Substitutions in a nanobody designed against a Bacillales heme oxygenase

The target was the staphylobilin-producing heme oxygenase from Bacillales: MFAIMRSITVTEGNSHQVVERFNQADILEEQPGFVDLNIMVKQTRKGEEEVVLLFRWESEEAWKNWEKSDDHVQGHRQKAGQPKPEYVVDSTNAKYDIKAIKTGTSNITKS

The starting nanobody (VHH), numbered sequentially along its chain, was: DVQLVESGGGLVQPGGSLRLSCAASGFTLSDYNMSWFRQAPGKEREFIGAIFSVGGITYYADSEKGRFTISRDNSKNTLYLQMNSLRPEDTAVYYCAAEQRSSSNLDPWYDYWGQGTLVTVSS

The predicted pose of the binder on its target:
């Protein structure tokens, strides 16, 4: 299993804008081998805020097929060359091989 | 620090050709999805085409198919736009842009932009 972790640092009070953006319906969710997206906000008291987007794929090949797809390419045409919002301080990506998944067992038998 | 610097703009006659360069520093260009845009005076910024990190696949706006070619030289960390059969309508400031890594079409921006290079197509 394969993951991409996008970290987006924003000015104080602006993490909700990133969360709301990525919590919309996305054609990515219909793609073969897409598993899920976790949208996480780092717990902080004051100052810059951080949103982490954890995208999970069944394989790196599934992600590469999405990256090359017409659906992904069409999305680039729609960006209209938008500049980075002033509230975005920094953004990074990292790729991960998921080597193990350990699943909670206490709730599985209830459904 | 990350920089994108466009060069190679200038005055060219209609029907002529021009090659623009976009030199990247502070990151490995081939790990990014790279795009070319242009903005003519009084008009909205227009997508020209992209070269994707995965597979080096190129994609062009329908209006630019066949006249423009995007390429990269990894040894020079440089993106190119070859423009042929230039027309007065191609007069614009040309920008390169980098998207650090895109996993979603909801990612609304490019992370890095160059300052632009002016292309004037005039007789």
């Amino acid at each position: 299993m394969f993951a991409i972790m996008r970290s987006i640092t924003v000015t104080e009070g602006n993490s909700h804008q990133v969360v709301e953006r990525f919590n919309q319906a996305d054609i990515l969710e219909e793609q073969p081998g897409f598993v899920d997206l976790n949208i996480m906000v780092k717990q902080t008291r004051k100052g810059e805020e951080e949103v982490v987007l954890l995208f999970r794929w069944e394989s790196e090949e599934a992600w590469k097929n999405w990256e090359k797809s017409d659906d992904h390419v069409q999305g680039h045409r729609q960006k209209a060359g938008q500049p980075k919002p002033e509230y975005v301080v920094d953004s990074t990506n990292a790729k991960y091989d998921i080597k193990a998944i350990k699943t909670g067992t206490s709730n599985i038998t209830k459904s | 620090d990350v920089q994108l610097v466009e060069s190679g703009g200038g005055l060219v006659q209609p029907g002529g050709s021009l090659r623009l360069s976009c030199a990247a520093s502070g990151f490995t260009l081939s790990d990014y999805n790279m795009s070319w845009f242009r903005q003519a005076p009084g008009k909205e910024r227009e997508f020209i085409g992209a070269i994707f990190s995965v597979g080096g696949i190129t994609y062009y706006a329908d209006s630019e198919k066949g006249r423009f070619t995007i390429s990269r030289d990894n040894s020079k960390n440089t993106l190119y736009l070859q423009m042929n059969s230039l027309r007065p309508e191609d007069t614009a400031v040309y920008y390169c842009a980098a998207e650090q890594r895109s996993s979603s079409n909801l990612d609304p921006w490019y992370d890095y932009w160059g300052q632009g290079t002016l292309v004037t197509v005039s007789s």

All binding outcomes were computed from the interfaces of predicted structures, and nothing was measured.

1. F52H replaced a CDR2 phenylalanine that lay against target H72, V73 and H76. The design ranked lower than the starting sequence, which remained the parent. No reliable binding mode was found, so the histidine's contacts were unknown. Its more polar ring may have been a poor substitute for a hydrophobic side chain against this helix.

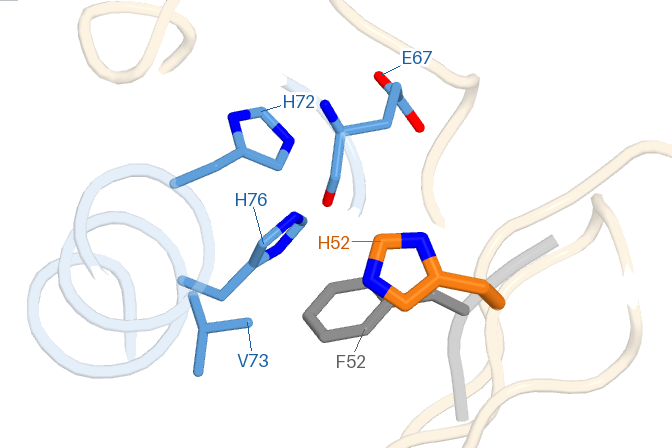
F52H is shown with target E67, H72, V73 and H76, with the old side chain gray, the new one orange and target residues blue. Dashes in these pictures mark polar contacts in a single prediction; the description keeps to bonds found in a majority of the models.

2. F52L/R101G/N105S changed F52 and two CDR3 residues. Binder R101 hydrogen-bonded through its backbone to target N93 and sat near the like-charged K95, while binder N105 touched target W66, H72 and G75 and bonded to the D71 backbone. Predicted binding was essentially unchanged, and the parent was kept. L52 only grazed target E67 and K68, G101 retained the backbone bond, and S105 bonded to target D26. Gains and losses may have offset each other.

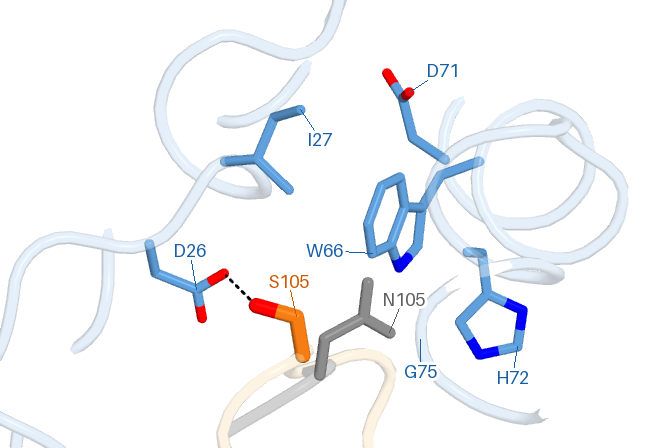
N105S is shown with target D26, I27, W66, D71, H72 and G75.

3. Q100H/S104W/D107M altered three polar CDR3 residues. Q100 had bonded to the target's S91 backbone, S104 had touched target F22 and F55 and bonded to D26, and D107 had formed a salt bridge with target R6. The combination was predicted to be strongly deleterious and was dropped. It could not be placed reliably on the target. Tryptophan may have overfilled the serine's space, although no substitution was tested alone.

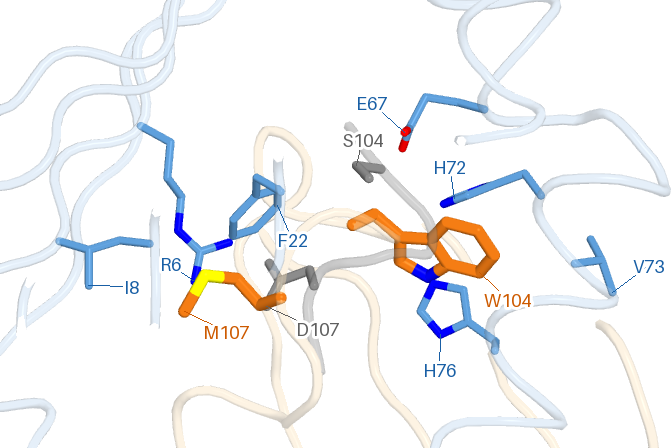
S104W and D107M are overlaid on the parent's pose, with target R6, I8, F22, E67, H72, V73 and H76.

4. D107E lengthened the acid that paired with target R6, touched F22 and bonded through its backbone to K79. The substitution was predicted to be neutral and was not retained. E107 lost the backbone bond but kept the other two interactions, suggesting that the site had room for an extra methylene group.

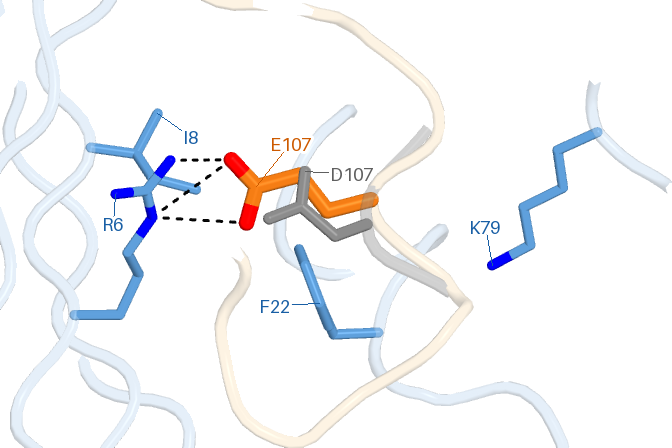
D107E is shown with target R6, I8, F22 and K79.

5. S35R enlarged a CDR1 serine that only brushed target H76. The design ranked about level with the parent sequence, which stayed in place. R35 lay against that histidine and hydrogen-bonded to it, but binder F52 lost its own contact there, so one interaction may simply have replaced another.

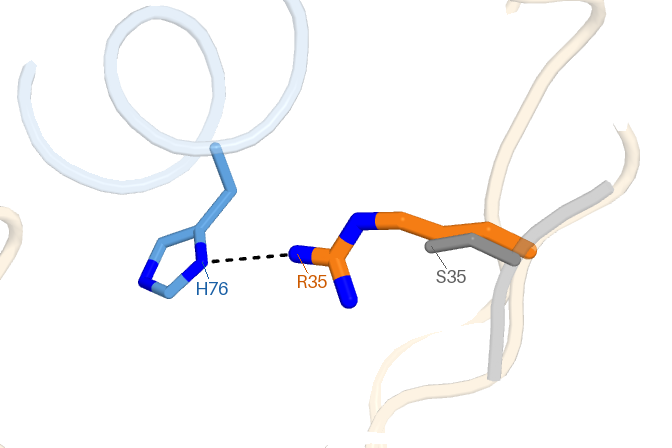
S35R is shown beside target H76.

6. N33T/S103W/W109Q spanned CDR1 and CDR3. N33 had lightly touched target E67, H72 and H76, S103 had met target F55 and W66, and W109 had rested against target I8, K84, P85 and V88. The set was expected to reduce affinity and was discarded. No dependable complex emerged. Crowding at binder position 103 and loss of the broad tryptophan surface at 109 were both plausible causes.

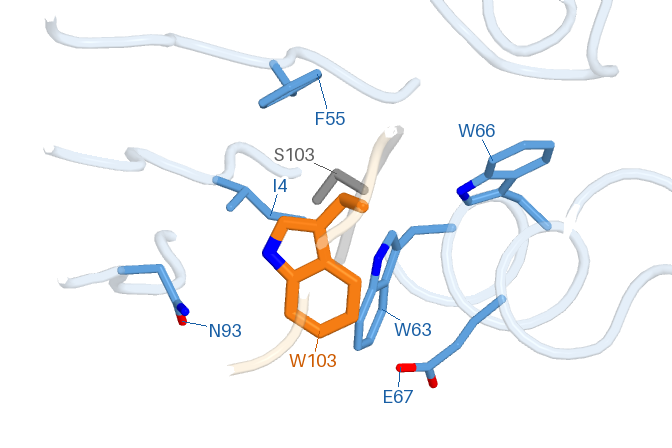
S103W is shown with target I4, F55, W63, W66, E67 and N93.

7. D111S removed the other CDR3 acid that formed a salt bridge with target R6. Predicted binding was about the same, and the parent was kept. S111 scarcely reached target S91, while the binder framework gained a contact with target A80 and lost one with G81. The bridge appeared dispensable, at least in this background.

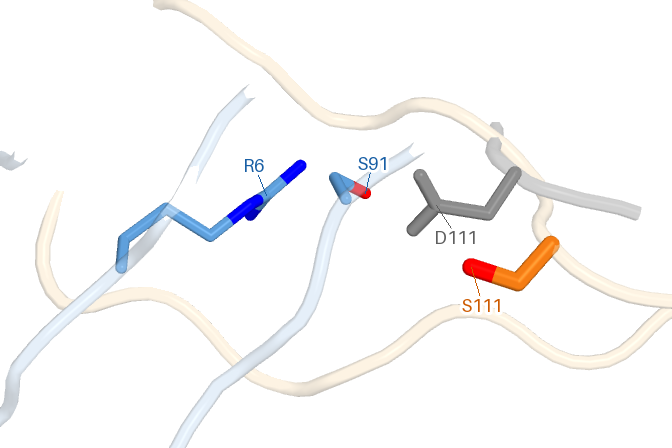
D111S is shown with target R6 and S91.

8. P108D put an acid in place of a CDR3 proline that leaned on target R21. The change was predicted to be neutral and was not carried forward. D108 formed a salt bridge with that arginine and touched target K79. Charged groups must shed water to pair, which may have cancelled the benefit.

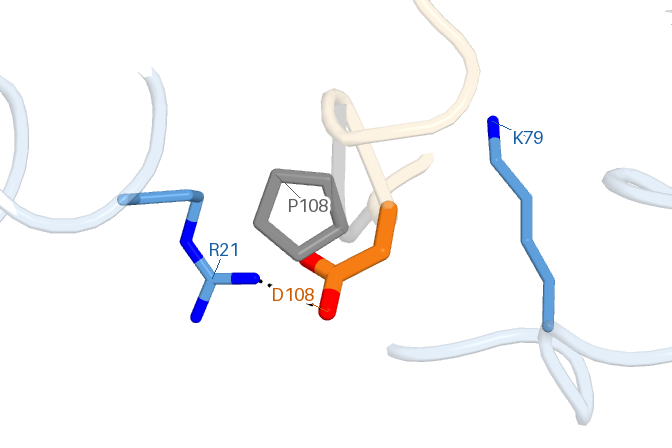
P108D is shown with target R21 and K79.

9. F52P/I57V/L106D changed three hydrophobic residues. F52 had covered target H72, V73 and H76, and I57 had touched target K68. L106 had contacted target F22, Q24 and D26, with a backbone bond to R21. This design ranked far lower and was set aside, with no trustworthy binding mode. Proline may have distorted CDR2, or the new aspartate may have been repelled by target D26.

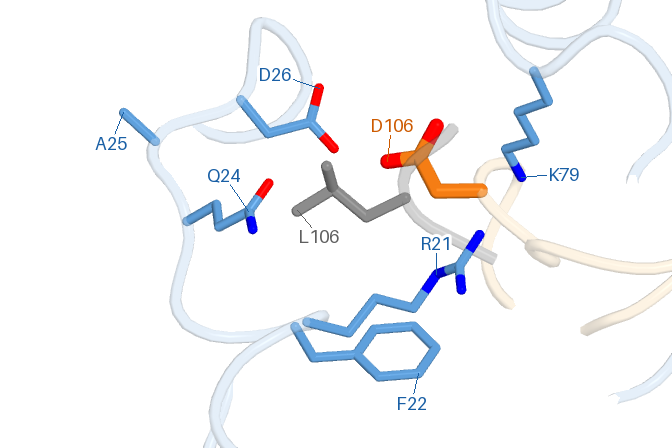
L106D is shown with target R21, F22, Q24, A25, D26 and K79.

10. E99H replaced a CDR3 glutamate that hydrogen-bonded to target H76 and formed a salt bridge with K79. The substitution was predicted to diminish binding, so the glutamate stayed. The modelled complex was too uncertain to read, but histidine, lacking a negative charge, probably could not reproduce the carboxylate's interactions.

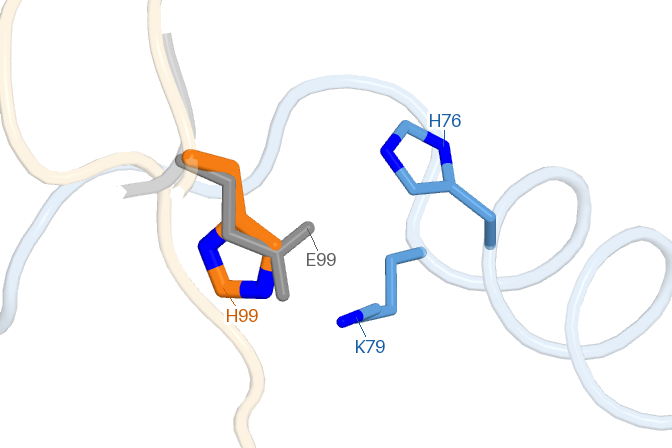
E99H is shown with target H76 and K79.

11. Q100T/P108E/W109I altered Q100, which met target S91 and T92, P108, which touched target R21, and W109, which covered target I8, K84, P85 and V88. Predicted binding was greatly reduced, and the parent stood. New contacts could not be assigned. Since an acid at 108 had been tolerated, suspicion fell on binder positions 100 and 109, both also changed in earlier lower-ranking designs.

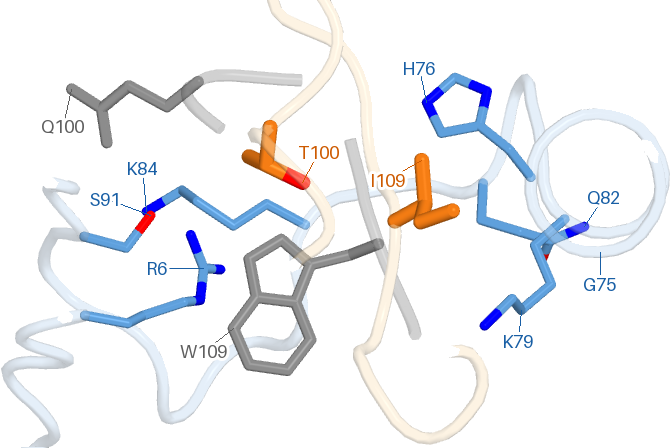
W109I and Q100T are shown with target R6, G75, H76, K79, Q82, K84 and S91.

12. Y59N shortened a CDR2 tyrosine that touched target V73 and R77 and hydrogen-bonded to the latter. Affinity was expected to stay about the same, and the substitution was not adopted. N59 kept only the contact with target V73, which suggested that the tyrosine's interactions with the arginine contributed little.

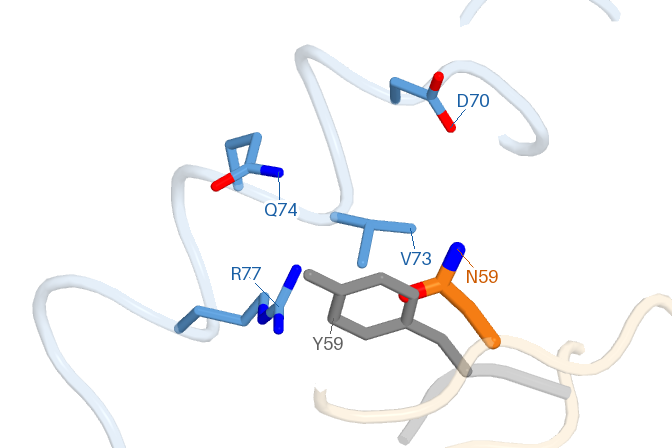
Y59N is shown with target D70, V73, Q74 and R77.

13. F52N/S103R/S104Y replaced the phenylalanine over target H72, V73 and H76, along with two serines that touched target F55 and bonded to W66 and D26, respectively. The design was predicted to diminish binding sharply and was rejected. Its position on the target was unresolved. The result fitted a preference for a hydrophobic residue at 52 and small ones at 103 and 104, without separating those effects.

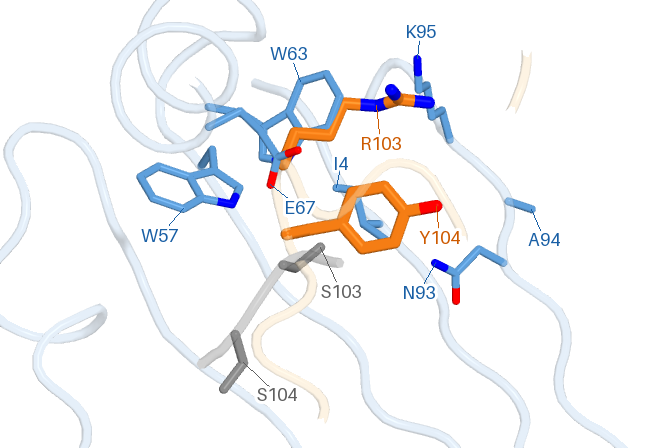
S104Y and S103R are overlaid on the parent's pose, with target I4, W57, W63, E67, N93, A94 and K95.

14. N33Y placed an aromatic ring where a CDR1 asparagine had only skimmed target E67, H72 and H76. It ranked alongside the parent sequence and was not kept. Y33 lay against all three and hydrogen-bonded to target E67, while binder V54 and L106 lost contact with target K68 and Q24, respectively. The contacts did not clearly explain the lack of gain.

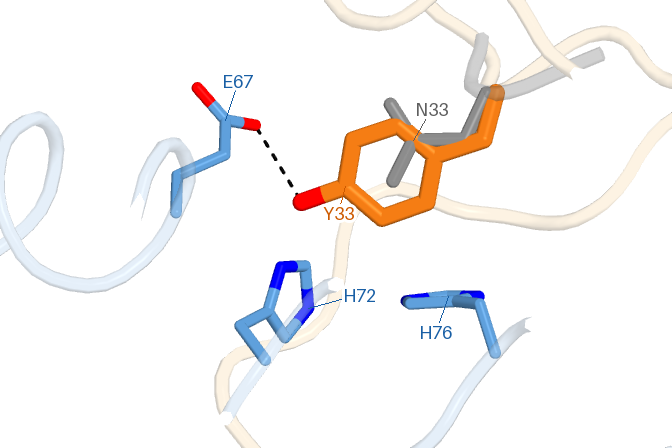
N33Y is shown with target E67, H72 and H76.

15. N105L exchanged an amide for a hydrocarbon of similar size. The asparagine had sat against target W66, H72 and G75 and bonded to the D71 backbone. The substitution was expected to enhance affinity, and this design became the parent sequence. L105 gave up the hydrogen bond, kept the other contacts and added target H76, to which binder Y59 now bonded. Leucine probably suited this ring-lined surface because it could be buried without needing polar partners.

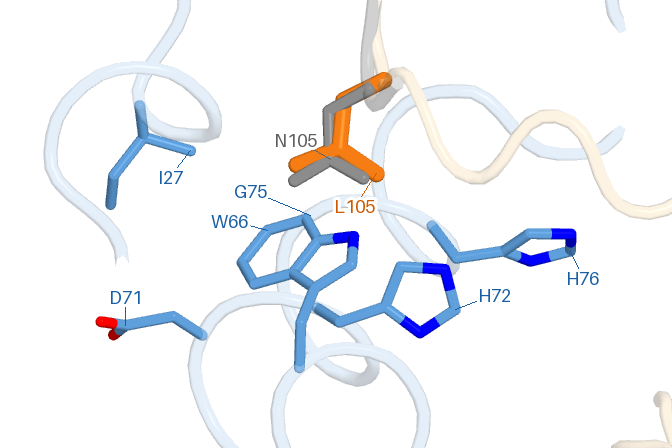
N105L is shown with target I27, W66, D71, H72, G75 and H76.

16. F52M/S103G/P108N was built on the L105 parent. There, F52 touched target H72, V73 and H76, S103 bonded to target W63 and W66, and P108 touched target R21 and Q82. Predicted binding was improved, and all three substitutions were carried forward. M52 contacted only target H76, G103 kept the backbone bond to target W66, and N108 hydrogen-bonded to target R21. Binder L105 also gained a backbone bond to target K79. A more flexible CDR3 may have settled more closely, but no single substitution could be credited.

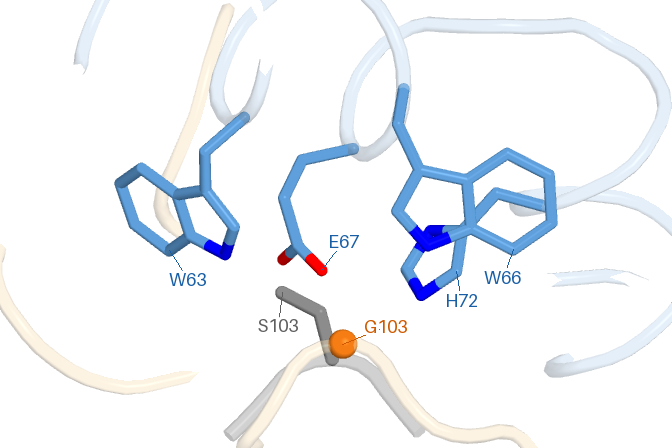
S103G is shown with target W63, W66, E67 and H72.

17. R101P/D107G removed two opposite charges from CDR3. In the current parent, R101 touched target H76 and bonded through its backbone to N93, while D107 paired with target R6 and touched F22. The pair was predicted to boost binding and was retained. P101 kept the backbone bond and lay against target W63, G107 made a backbone bond to target R6, and binder W109 gained contacts with target R6 and F22. Both salt bridges to target R6 disappeared, as did the bond from binder N108 to target R21. Closer nonpolar packing may have outweighed these losses, though the two substitutions were not separated.

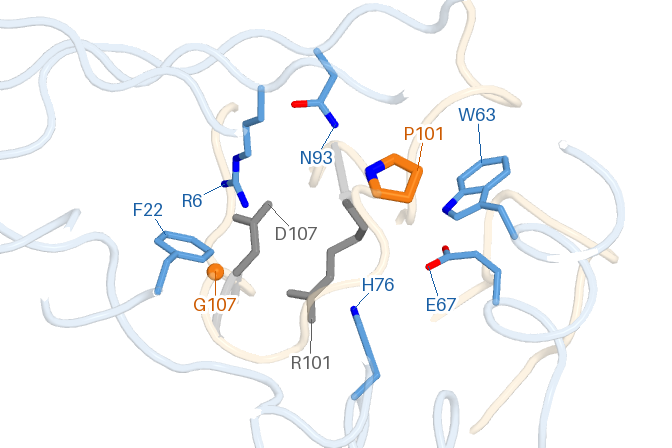
R101P and D107G are shown with target R6, F22, W63, E67, H76 and N93.

The best design overall, F52M/R101P/S103G/N105L/D107G/P108N, ranked far higher than the start, with moderate confidence in its predicted interface. Its sequence was: DVQLVESGGGLVQPGGSLRLSCAASGFTLSDYNMSWFRQAPGKEREFIGAIMSVGGITYYADSEKGRFTISRDNSKNTLYLQMNSLRPEDTAVYYCAAEQPSGSLLGNWYDYWGQGTLVTVSS

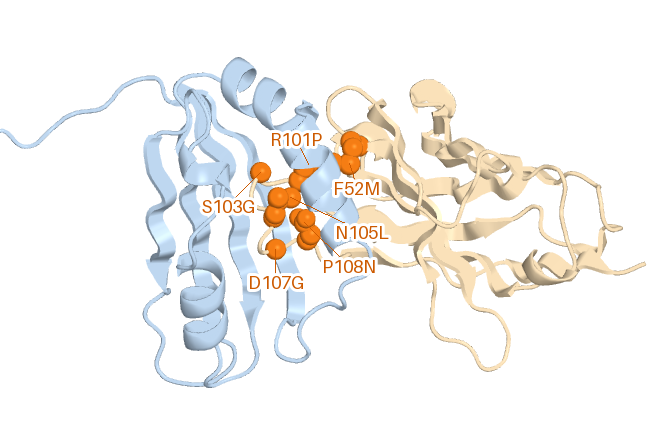
The final complex is shown with the target pale blue, the binder pale orange and side chains that differ from the start as orange spheres.

The predictions favored an interface carried mainly by CDR3. The clearest preferences, from single substitutions, were leucine at 105, against target H72, G75 and H76, and glutamate at 99, beside target H76. In CDR2, position 52 appeared to need a hydrophobic side chain such as phenylalanine, leucine or methionine. Combined substitutions gave less direct support for keeping binder Q100 along target S91 to N93, L106 on target F22, and W109 across target I8, P85 and V88. They also favored proline at 101 together with glycine at 107, and small residues at 103 and 104.

The predictions argued against histidine at 52 or 99 and, less certainly, against proline or asparagine at 52, bulk at 103 or 104, an acid at 106 and a smaller residue at 109. Enlarging CDR1 side chains or adding a salt bridge to target R21 brought no predicted benefit.